Mutating a minibinder against a UspA domain-containing protein

An exposed strand offers backbone hydrogen bonds, but a partner must also accommodate the greasy side chains around it and the charges on neighbouring helices. That was the problem posed by this site on a UspA domain-containing protein from unclassified Nitrospirota. Every structure and binding outcome here came from computation, not experiment.

Target sequence: MFRTILVPTDFSSCSRKAYDKAAELAVRFDGKIILMTVVDQRILDSAGRLGLGTKRTVEAAALKETKRLFTRFVKALRDRGRIREEAIVFGAPDAEIAKKAREIRADLIVMGSHGKTGPIDYVLFGSTAEKIVRMTPCPVLTVPL

Starting binder, 63 residues: MSKYKEFKNLEDLLEHAGKAQGISKTKSGNILALIFDKDDKDYYSIKNGFTKEELKELFKVLN

A model of the two together, with the target as the first chain:
């Protein structure tokens, strides 16, 4: 159980706590972690329409910045030797996470219950996490702040 | 349709093995589970839900 764990991140403190729990499970069950982030393509399309550059230029800048953020995020993580892959994908977060889970044959997804801020009346599965639970071939553990 | 259920003890949670596809912890320290019913046509991935063994281990790790 818990041999291939997918951990989506948006580099928030909530996703950091989700990673910490995934690392605990990976150590306990001798599992590996696939760490991923999704660059939301709709945000990039909007930036292009606002004249911040060509589509190609905006995507290249987003990739470069995302690589910097990813490197900084990973540098602070425990049990980094359990990370088998660090992936940056472009698209819709829920769709790309579900797709990745199928591709790697994940047996668990571990993710934060909230991205940037949590509402006081908690949706313990944030809108992305609830969609992922509905779409994914494997169970989901969500981790609150 | 899916239902959120809160559990204080492991025995009650285990009754939902196979149907519990999302697990979280509440601020009160209970386990919150997203339970899918077989009659829910949108959520019939029951064989992809947590097994009894997985629920037992998650209960330990979350507490």
């Amino acid at each position: 159980m818990f041999r291939t764990i997918l951990v989506p991140t948006d580099f928030s403190s909530c996703s950091r706590k989700a990673y910490d729990k995934a690392a605990e499970l990976a150590v306990r069950f001798d599992g590996k972690i696939i760490l991923m982030t999704v660059v939301d393509q709709r945000i990039l399309d909007s930036a292009g329409r606002l004249g911040l550059g060509t589509k190609r230029t905006v995507e290249a800048a987003a990739l470069k910045e995302t690589k910097r953020l990813f490197t900084r995020f990973v540098k602070a993580l425990r049990d980094r030797g359990r990370i088998r892959e660090e992936a940056i994908v472009f698209g819709a977060p829920d769709a790309e996470i579900a797709k990745k889970a199928r591709e790697i044959r994940a047996d668990l997804i571990v993710m934060g219950s909230h991205g940037k801020t949590g509402p006081i009346d908690y949706v313990l599965f944030g809108s992305t996490a609830e969609k992922i639970v509905r779409m994914t071939p494997c169970p989901v553990l969500t981790v609150p702040l | 349709m899916s239902k959120y259920k809160e559990f204080k003890n492991l025995e009650d949670l285990l009754e939902h093995a196979g149907k519990a596809q999302g697990i979280s912890k509440t601020k009160s320290g209970n386990i919150l589970a997203l339970i899918f019913d077989k009659d829910d046509k949108d959520y019939y991935s029951i064989k992809n839900g947590f097994t009894k063994e997985e629920l037992k281990e998650l209960f330990k790790v979350l507490n």

In the starting model, binder Gln21 and Ile23, on the second strand, paired with the target backbone at Val140 and Thr142. The binder's third helix lay against target Met1, Phe2 and Leu25, and its third strand faced target Phe125 and Val133. Each variant was made from, and compared with, the best design so far, called the reference. All mutations were in the binder.

Variant 1 combined p.Leu32Met, p.Asn48Thr and p.Val61Asn. Leu32 had touched target Leu124, loop residue Asn48 had grazed target Pro137 to Pro139, and helical Val61 had rested against target Lys21, Leu25 and Arg28. In predicted binding, the advantage went heavily to the reference. No reliable pose emerged. Polar asparagine may have suited the Val61 site poorly, though it was not tested alone.

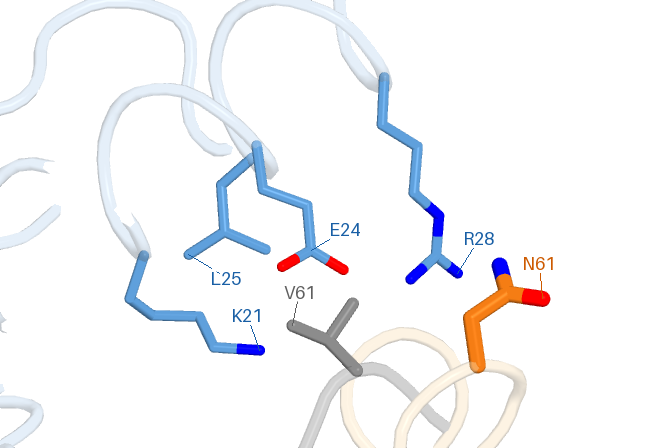
The p.Val61Asn site, with the old side chain gray, the new one orange, and target Lys21, Glu24, Leu25 and Arg28 blue. Each close-up shows one of several predicted models, with close polar atoms joined by dashes; the discussion ignores those that don't recur across predictions.

Variant 2 carried p.Lys27Leu, p.Leu34Lys and p.Phe50Val. Lys27 had lacked a steady partner, strand residue Leu34 had met target Phe125 and Val133, and loop residue Phe50 had covered target Leu108, Pro139 and Val140. The direction of computed binding was sharply downward. The binder could not be placed with confidence, perhaps partly because a charge had entered a nonpolar contact.

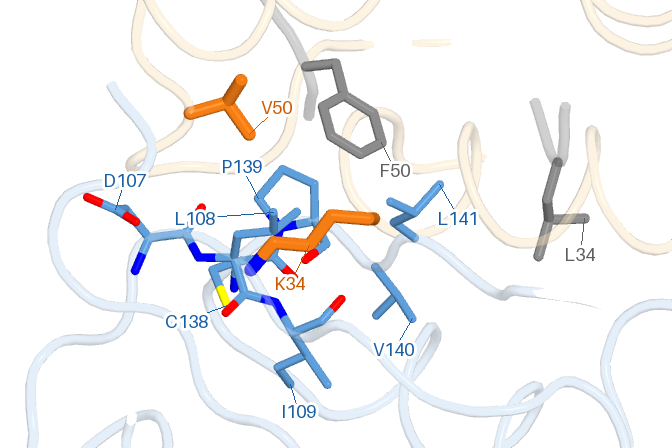
Mutations p.Phe50Val and p.Leu34Lys laid onto the earlier pose, with target Leu108, Pro139 and Val140.

Variant 3 made p.Glu54Met in the third helix, where glutamate had leaned on target Met1 and Phe2. The swap was predicted to leave an about equally good binder. Methionine kept both contacts and reached target Pro139, suggesting that the negative charge was dispensable.

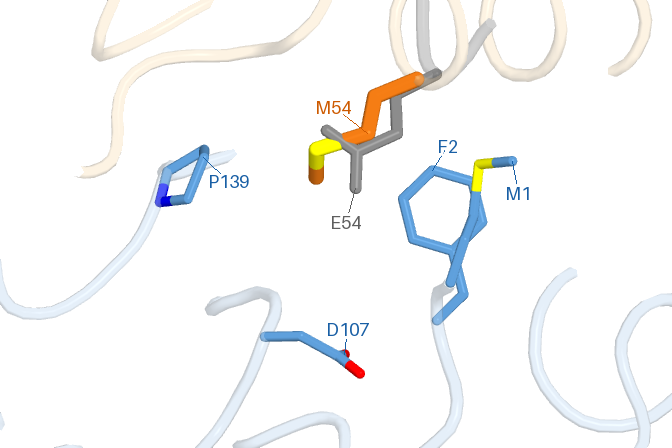
The p.Glu54Met site beside target Met1, Phe2, Asp107 and Pro139.

Variant 4 introduced p.Phe50Trp, replacing the ring over target Leu108, Pro139 and Val140. In a word, the prediction was worse. The model settled on no clear arrangement, and the larger indole may have been hard to accommodate.

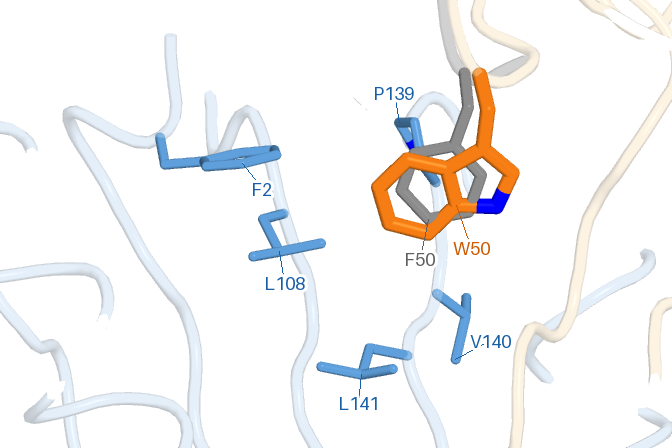
The p.Phe50Trp site beside target Leu108, Pro139 and Val140.

Variant 5 joined p.Ile23Arg, p.Leu32Ala and p.Glu53Gln. Besides pairing with the target strand, Ile23 had contacted target Leu141. Leu32 had met target Leu124, and Glu53 had brushed target Met1. With these in place, the binder was expected to bind far worse. Its position was unresolved. Charging one hydrophobic position while shortening another plausibly undermined packing.

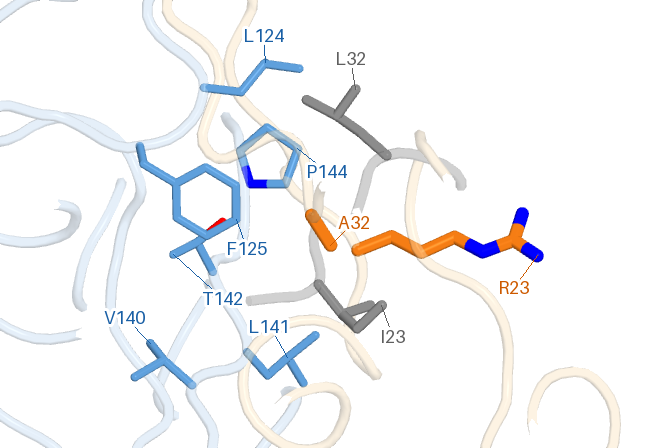
Mutations p.Ile23Arg and p.Leu32Ala laid onto the earlier pose, with target Leu124, Phe125 and Leu141.

Variant 6 made p.Phe50Leu, again at the ring covering target Leu108, Pro139 and Val140. The predicted advantage went to the variant, which became the reference. Leucine retained only target Pro139, but binder Leu58 reached target Leu108, and binder Ser24 and Leu32 met target Phe125. Ser24 lost a hydrogen bond to target Thr142, and Leu32 left target Leu124. A smaller, still hydrophobic side chain may have let its neighbours settle better, consistent with the tryptophan result.

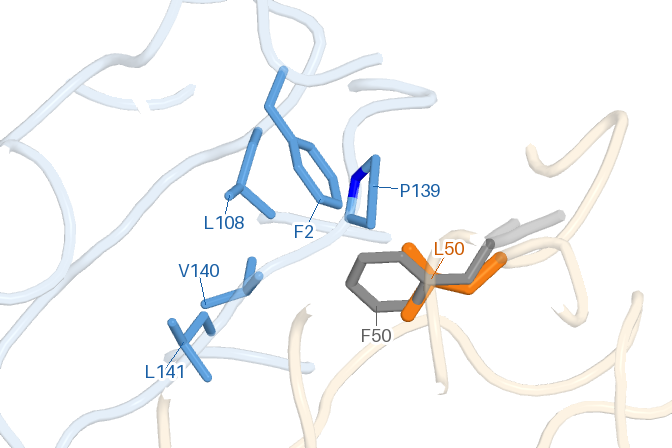
The p.Phe50Leu site with target Phe2, Leu108, Pro139 and Val140.

Variant 7 paired p.Gly22Ala with p.Glu54Gln. Gly22, in the pairing strand, had scarcely reached target Val140, while Glu54 had touched target Met1 and Phe2. Computed binding moved upward, and both mutations were carried forward. Ala22 sat against target Val140, and Gln54 kept the old contacts. Binder Lys3 gained a salt bridge to target Glu130 while nearing the like charge of target Arg134. The new methyl may have filled a gap and steadied the strand, but neither mutation was isolated.

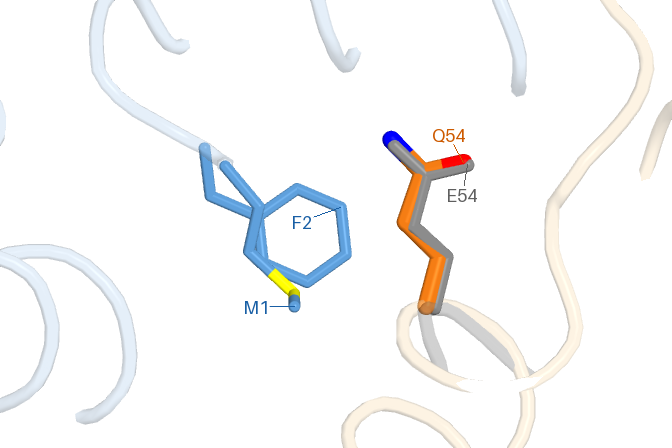
The p.Glu54Gln site beside target Met1 and Phe2.

Variant 8 combined p.Tyr4Phe, p.Ile23Arg and p.Leu58Arg. Tyr4 had touched target Phe125 and Gly126, hydrogen bonding to the latter's backbone. Ile23 had met target Leu141, and Leu58 had nestled among target Phe2, Leu25 and Leu108. These swaps left a much weaker predicted binder, with no dependable pose. Arginines in greasy surroundings were a likely cause, although the lost hydroxyl could have contributed.

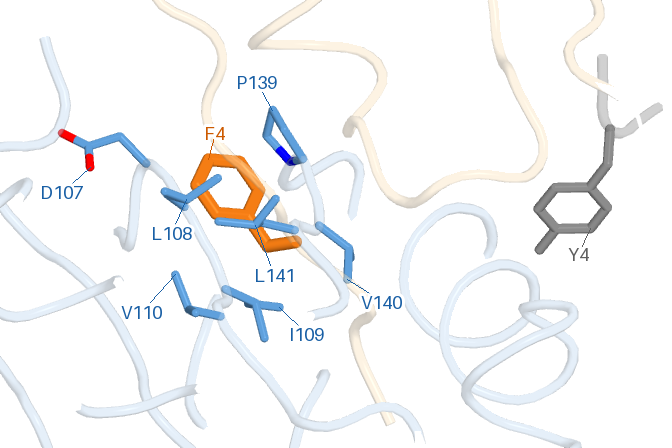
Mutation p.Tyr4Phe laid onto the earlier pose, with target Leu108, Pro139 and Leu141 among the residues drawn.

Variant 9 introduced p.Leu62Tyr at the end of the third helix, where leucine had contacted target Leu141. The prediction, briefly put, was much worse. Tyrosine kept that contact and hydrogen bonded to the backbone of target Thr142, but binder Lys3 lost its salt bridge and binder Tyr4 left target Gly126. The bulkier ring may have disturbed the fit, though the contacts did not clearly explain so large a drop.

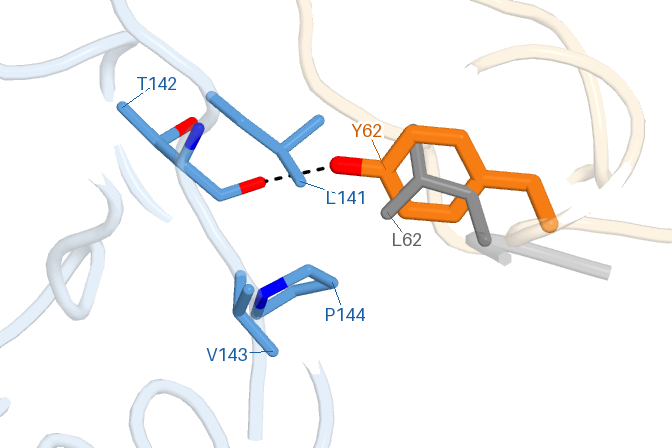
The p.Leu62Tyr site beside target Leu141, Thr142, Val143 and Pro144.

Variant 10 carried p.Leu34Gly, p.Glu53Tyr and p.Val61Asp. In the reference, Leu34 had touched target Glu130, Glu53 had skimmed target Met1, and Val61 had met target Lys21, Glu24 and Leu25. So altered, the binder was modelled as binding far worse, and its placement was uncertain. Glycine could have loosened the strand, while aspartate probably clashed with the charge of target Glu24.

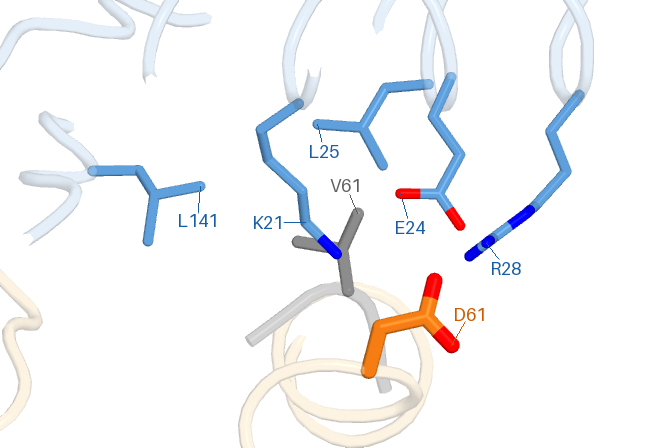
The p.Val61Asp site with target Lys21, Glu24, Leu25 and Arg28.

Variant 11 joined p.Ala22Val, p.Leu34Ala and p.Glu53Gly. The old residues had contacted target Val140, Glu130 and, faintly, Met1, respectively. The reference held a large predicted advantage. The pose shifted, Val22 met target Val133 instead, and Ala34 had no steady partner. Crowding at position 22 and lost reach at 34 were both plausible, as was a helix weakened by glycine.

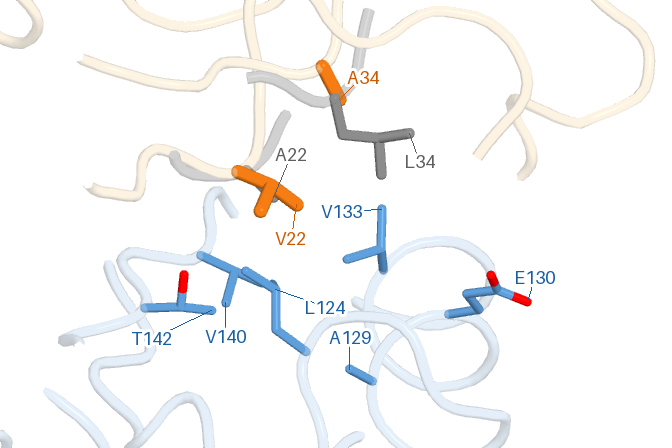
Mutations p.Ala22Val and p.Leu34Ala with target Glu130, Val133 and Val140.

Variant 12 made p.Ile23Ala alone, at the residue that had paired with target Val140 and Thr142 and lain against target Leu141. Predicted binding went steeply downward. The backbone hydrogen bonds survived, but the side-chain contact vanished, and binder Leu58 reaching target Leu141 did not compensate. Strand pairing apparently needed hydrophobic bulk alongside it, which also fitted both arginine variants here.

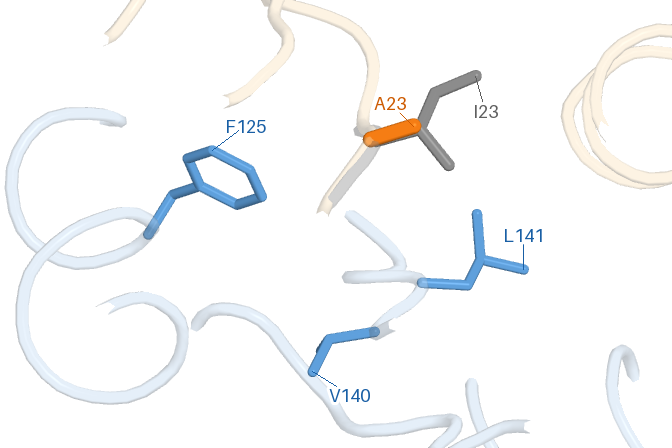
The p.Ile23Ala site with target Phe125, Val140 and Leu141.

Variant 13 paired p.Ala22Ile with p.Asp40Ser. Ala22 had touched target Val140, and loop residue Asp40 had formed a salt bridge with target Arg134. The exchange left a weaker predicted binder. Ile22 met target Ala129, Glu130 and Val133 instead, while binder Ser40 and Phe36 lost touch with target Arg134. A branched residue again seemed too large at 22, although the missing bridge confounded that reading.

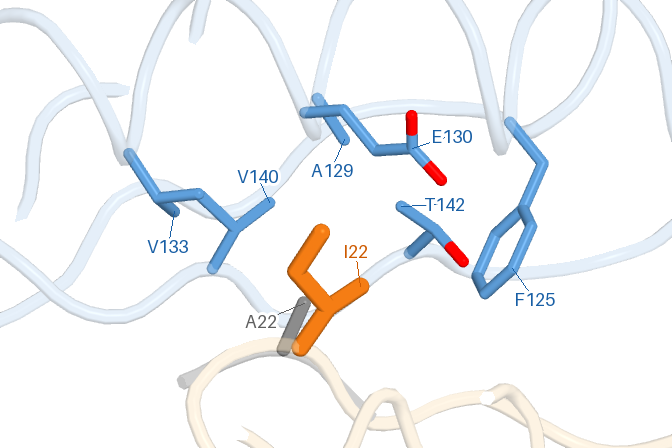
The p.Ala22Ile site with target Ala129, Glu130, Val133 and Val140.

Variant 14 combined p.Ser24Thr, p.Leu34Tyr and p.Val61Ile. Ser24 had hydrogen bonded to the backbone of target Thr142, Leu34 had touched target Glu130, and Val61 had met target Lys21, Glu24 and Leu25. In a word, the prediction was better, and all three entered the reference. Those contacts persisted, with Thr24 adding target Phe125 and Ile61 adding target Leu141. Tyr34 lay against target Val133 and hydrogen bonded to target Glu130 and Arg134. Extra methyl groups and a polar-tipped ring plausibly outweighed the loss of bonds from binder Lys3 and Tyr4, but the credit could not be divided.

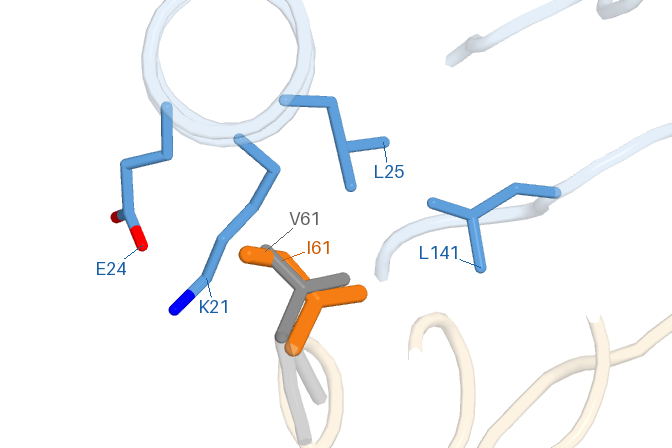
The p.Val61Ile site with target Lys21, Glu24, Leu25 and Leu141.

Variant 15 carried p.Glu15Lys, p.Asn48Gln and p.Gly49Phe. Glu15 and Asn48 had lacked steady partners, and Gly49 had grazed target Pro139. With these in place, the binder was expected to bind about the same, so the reference stood. Gln48 made a backbone hydrogen bond with target Pro137, and binder Gln21 bonded to the backbone of target Thr136, while Phe49 hardly engaged. Such peripheral bonds may merely have replaced bonds to water.

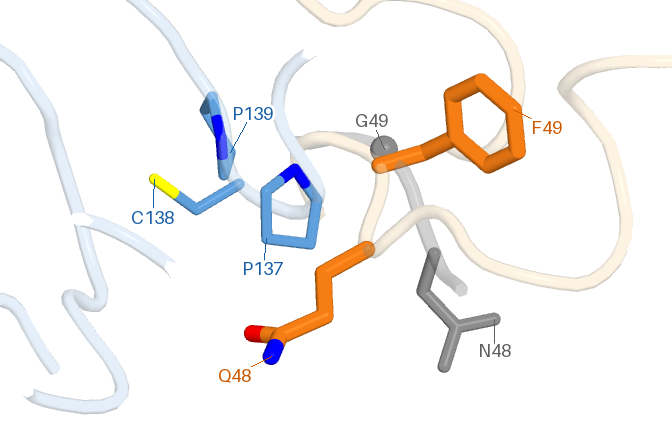
Mutations p.Asn48Gln and p.Gly49Phe beside target Pro137, Cys138 and Pro139.

Variant 16 joined p.Gln21Ser, p.Lys25Tyr and p.Ser45Val. Gln21 had paired with target Val140 and touched target Val133 and Pro139, Lys25 had brushed target Thr142 and Pro144, and Ser45 had made no lasting contact. The computed advantage lay firmly with the reference. No trustworthy pose was found, leaving lost packing at 21 as only a guess at the cause.

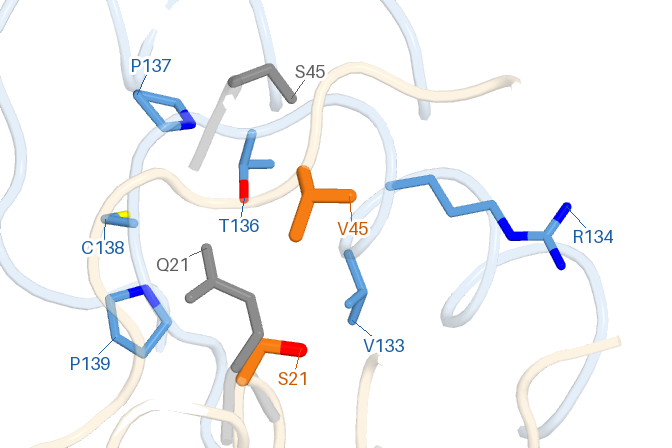
Mutations p.Gln21Ser and p.Ser45Val with target Val133, Arg134 and Pro139.

Variant 17 combined p.Leu32Glu, p.Glu57Pro and p.Leu58Lys. Leu32 had touched target Phe125, Glu57 had met target Met1 and Phe29 and bridged to target Arg28, and Leu58 had contacted target Phe2, Leu25 and Leu108. Predicted binding headed far downward, and the complex was poorly defined. Charges replacing leucines and a proline within the helix could each have been responsible.

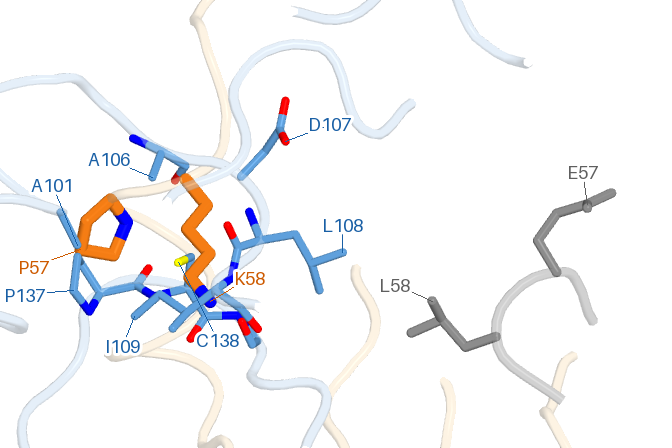
Mutations p.Leu58Lys and p.Glu57Pro laid onto the earlier pose, with target Asp107, Leu108 and Pro139.

Variant 18 carried p.Gln21Arg, p.Asp40Thr and p.Ile46Ala. Gln21 had engaged target Val133, Pro139 and Val140, Asp40 had bridged to target Arg134, and Ile46 had lacked a steady partner. The swaps left a roughly equal predicted binder and were not kept. Arg21 preserved strand pairing and bonded to the backbones of target Val133 and Thr136, while the bridge disappeared and binder Tyr34 lost its bond to target Glu130. Gains and losses may have cancelled.

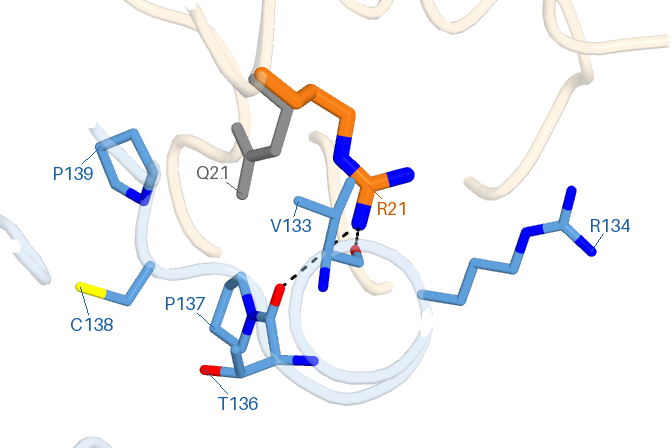
The p.Gln21Arg site with target Val133, Arg134, Thr136 and Pro139.

Variant 19 made p.Asp39Glu in a loop position with no lasting target contact. In a word, the prediction was neutral, and the reference stayed. Glutamate also found no partner, which probably explained the tie, although binder Leu32 slipped off target Phe125.

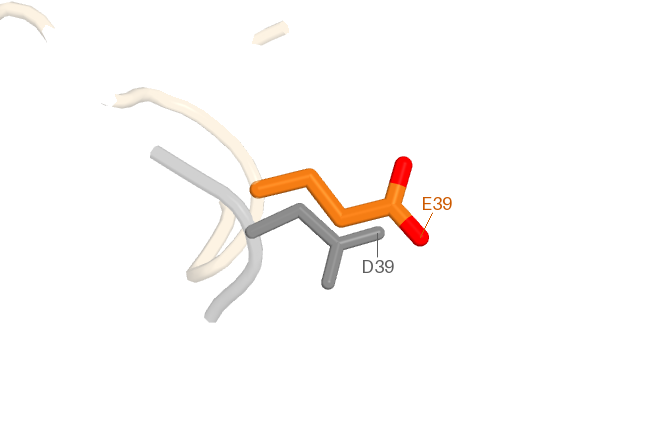
The p.Asp39Glu site, with no target residue near enough to draw.

The best design was variant 14, predicted to bind far better than the start, with a confidently modelled interface. It carried p.Gly22Ala, p.Ser24Thr, p.Leu34Tyr, p.Phe50Leu, p.Glu54Gln and p.Val61Ile.

Final sequence: MSKYKEFKNLEDLLEHAGKAQAITKTKSGNILAYIFDKDDKDYYSIKNGLTKEQLKELFKILN

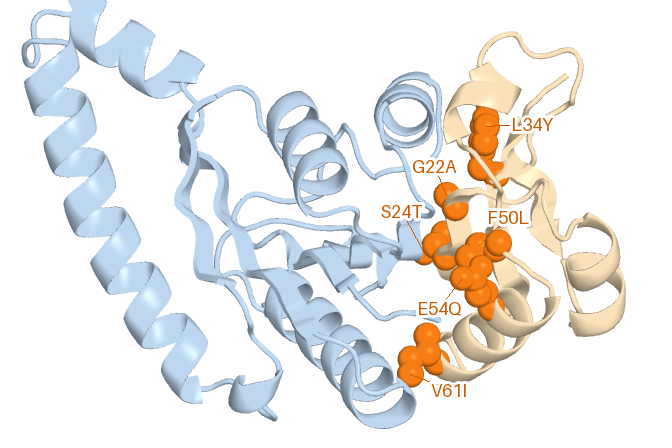
The final complex, with the target pale blue, the binder pale orange, and side chains that differ from the start as orange spheres.

The predictions favored a binder strand paired with target Val140 and Thr142, with a long side chain at 21, small alanine at 22, hydrophobic isoleucine at 23 and threonine at 24. They favored aliphatic residues at binder 58, 61 and 62 over target Phe2, Leu25, Leu108 and Leu141, and leucine rather than an aromatic ring at binder 50. At the charged rim, the preferred design set binder Tyr34 against target Glu130 and Arg134, binder Asp40 and Asp42 against that same arginine, and binder Glu57 against target Arg28. Binder positions 39 and 54 were tolerant.

The clearest things to avoid, each predicted from a single mutation, were alanine at 23, tryptophan at 50 and tyrosine at 62. Combined mutations also argued, less directly, against branching at 22, short or positive side chains at 34, proline in the third helix, and charges at 23, 32, 58 or 61.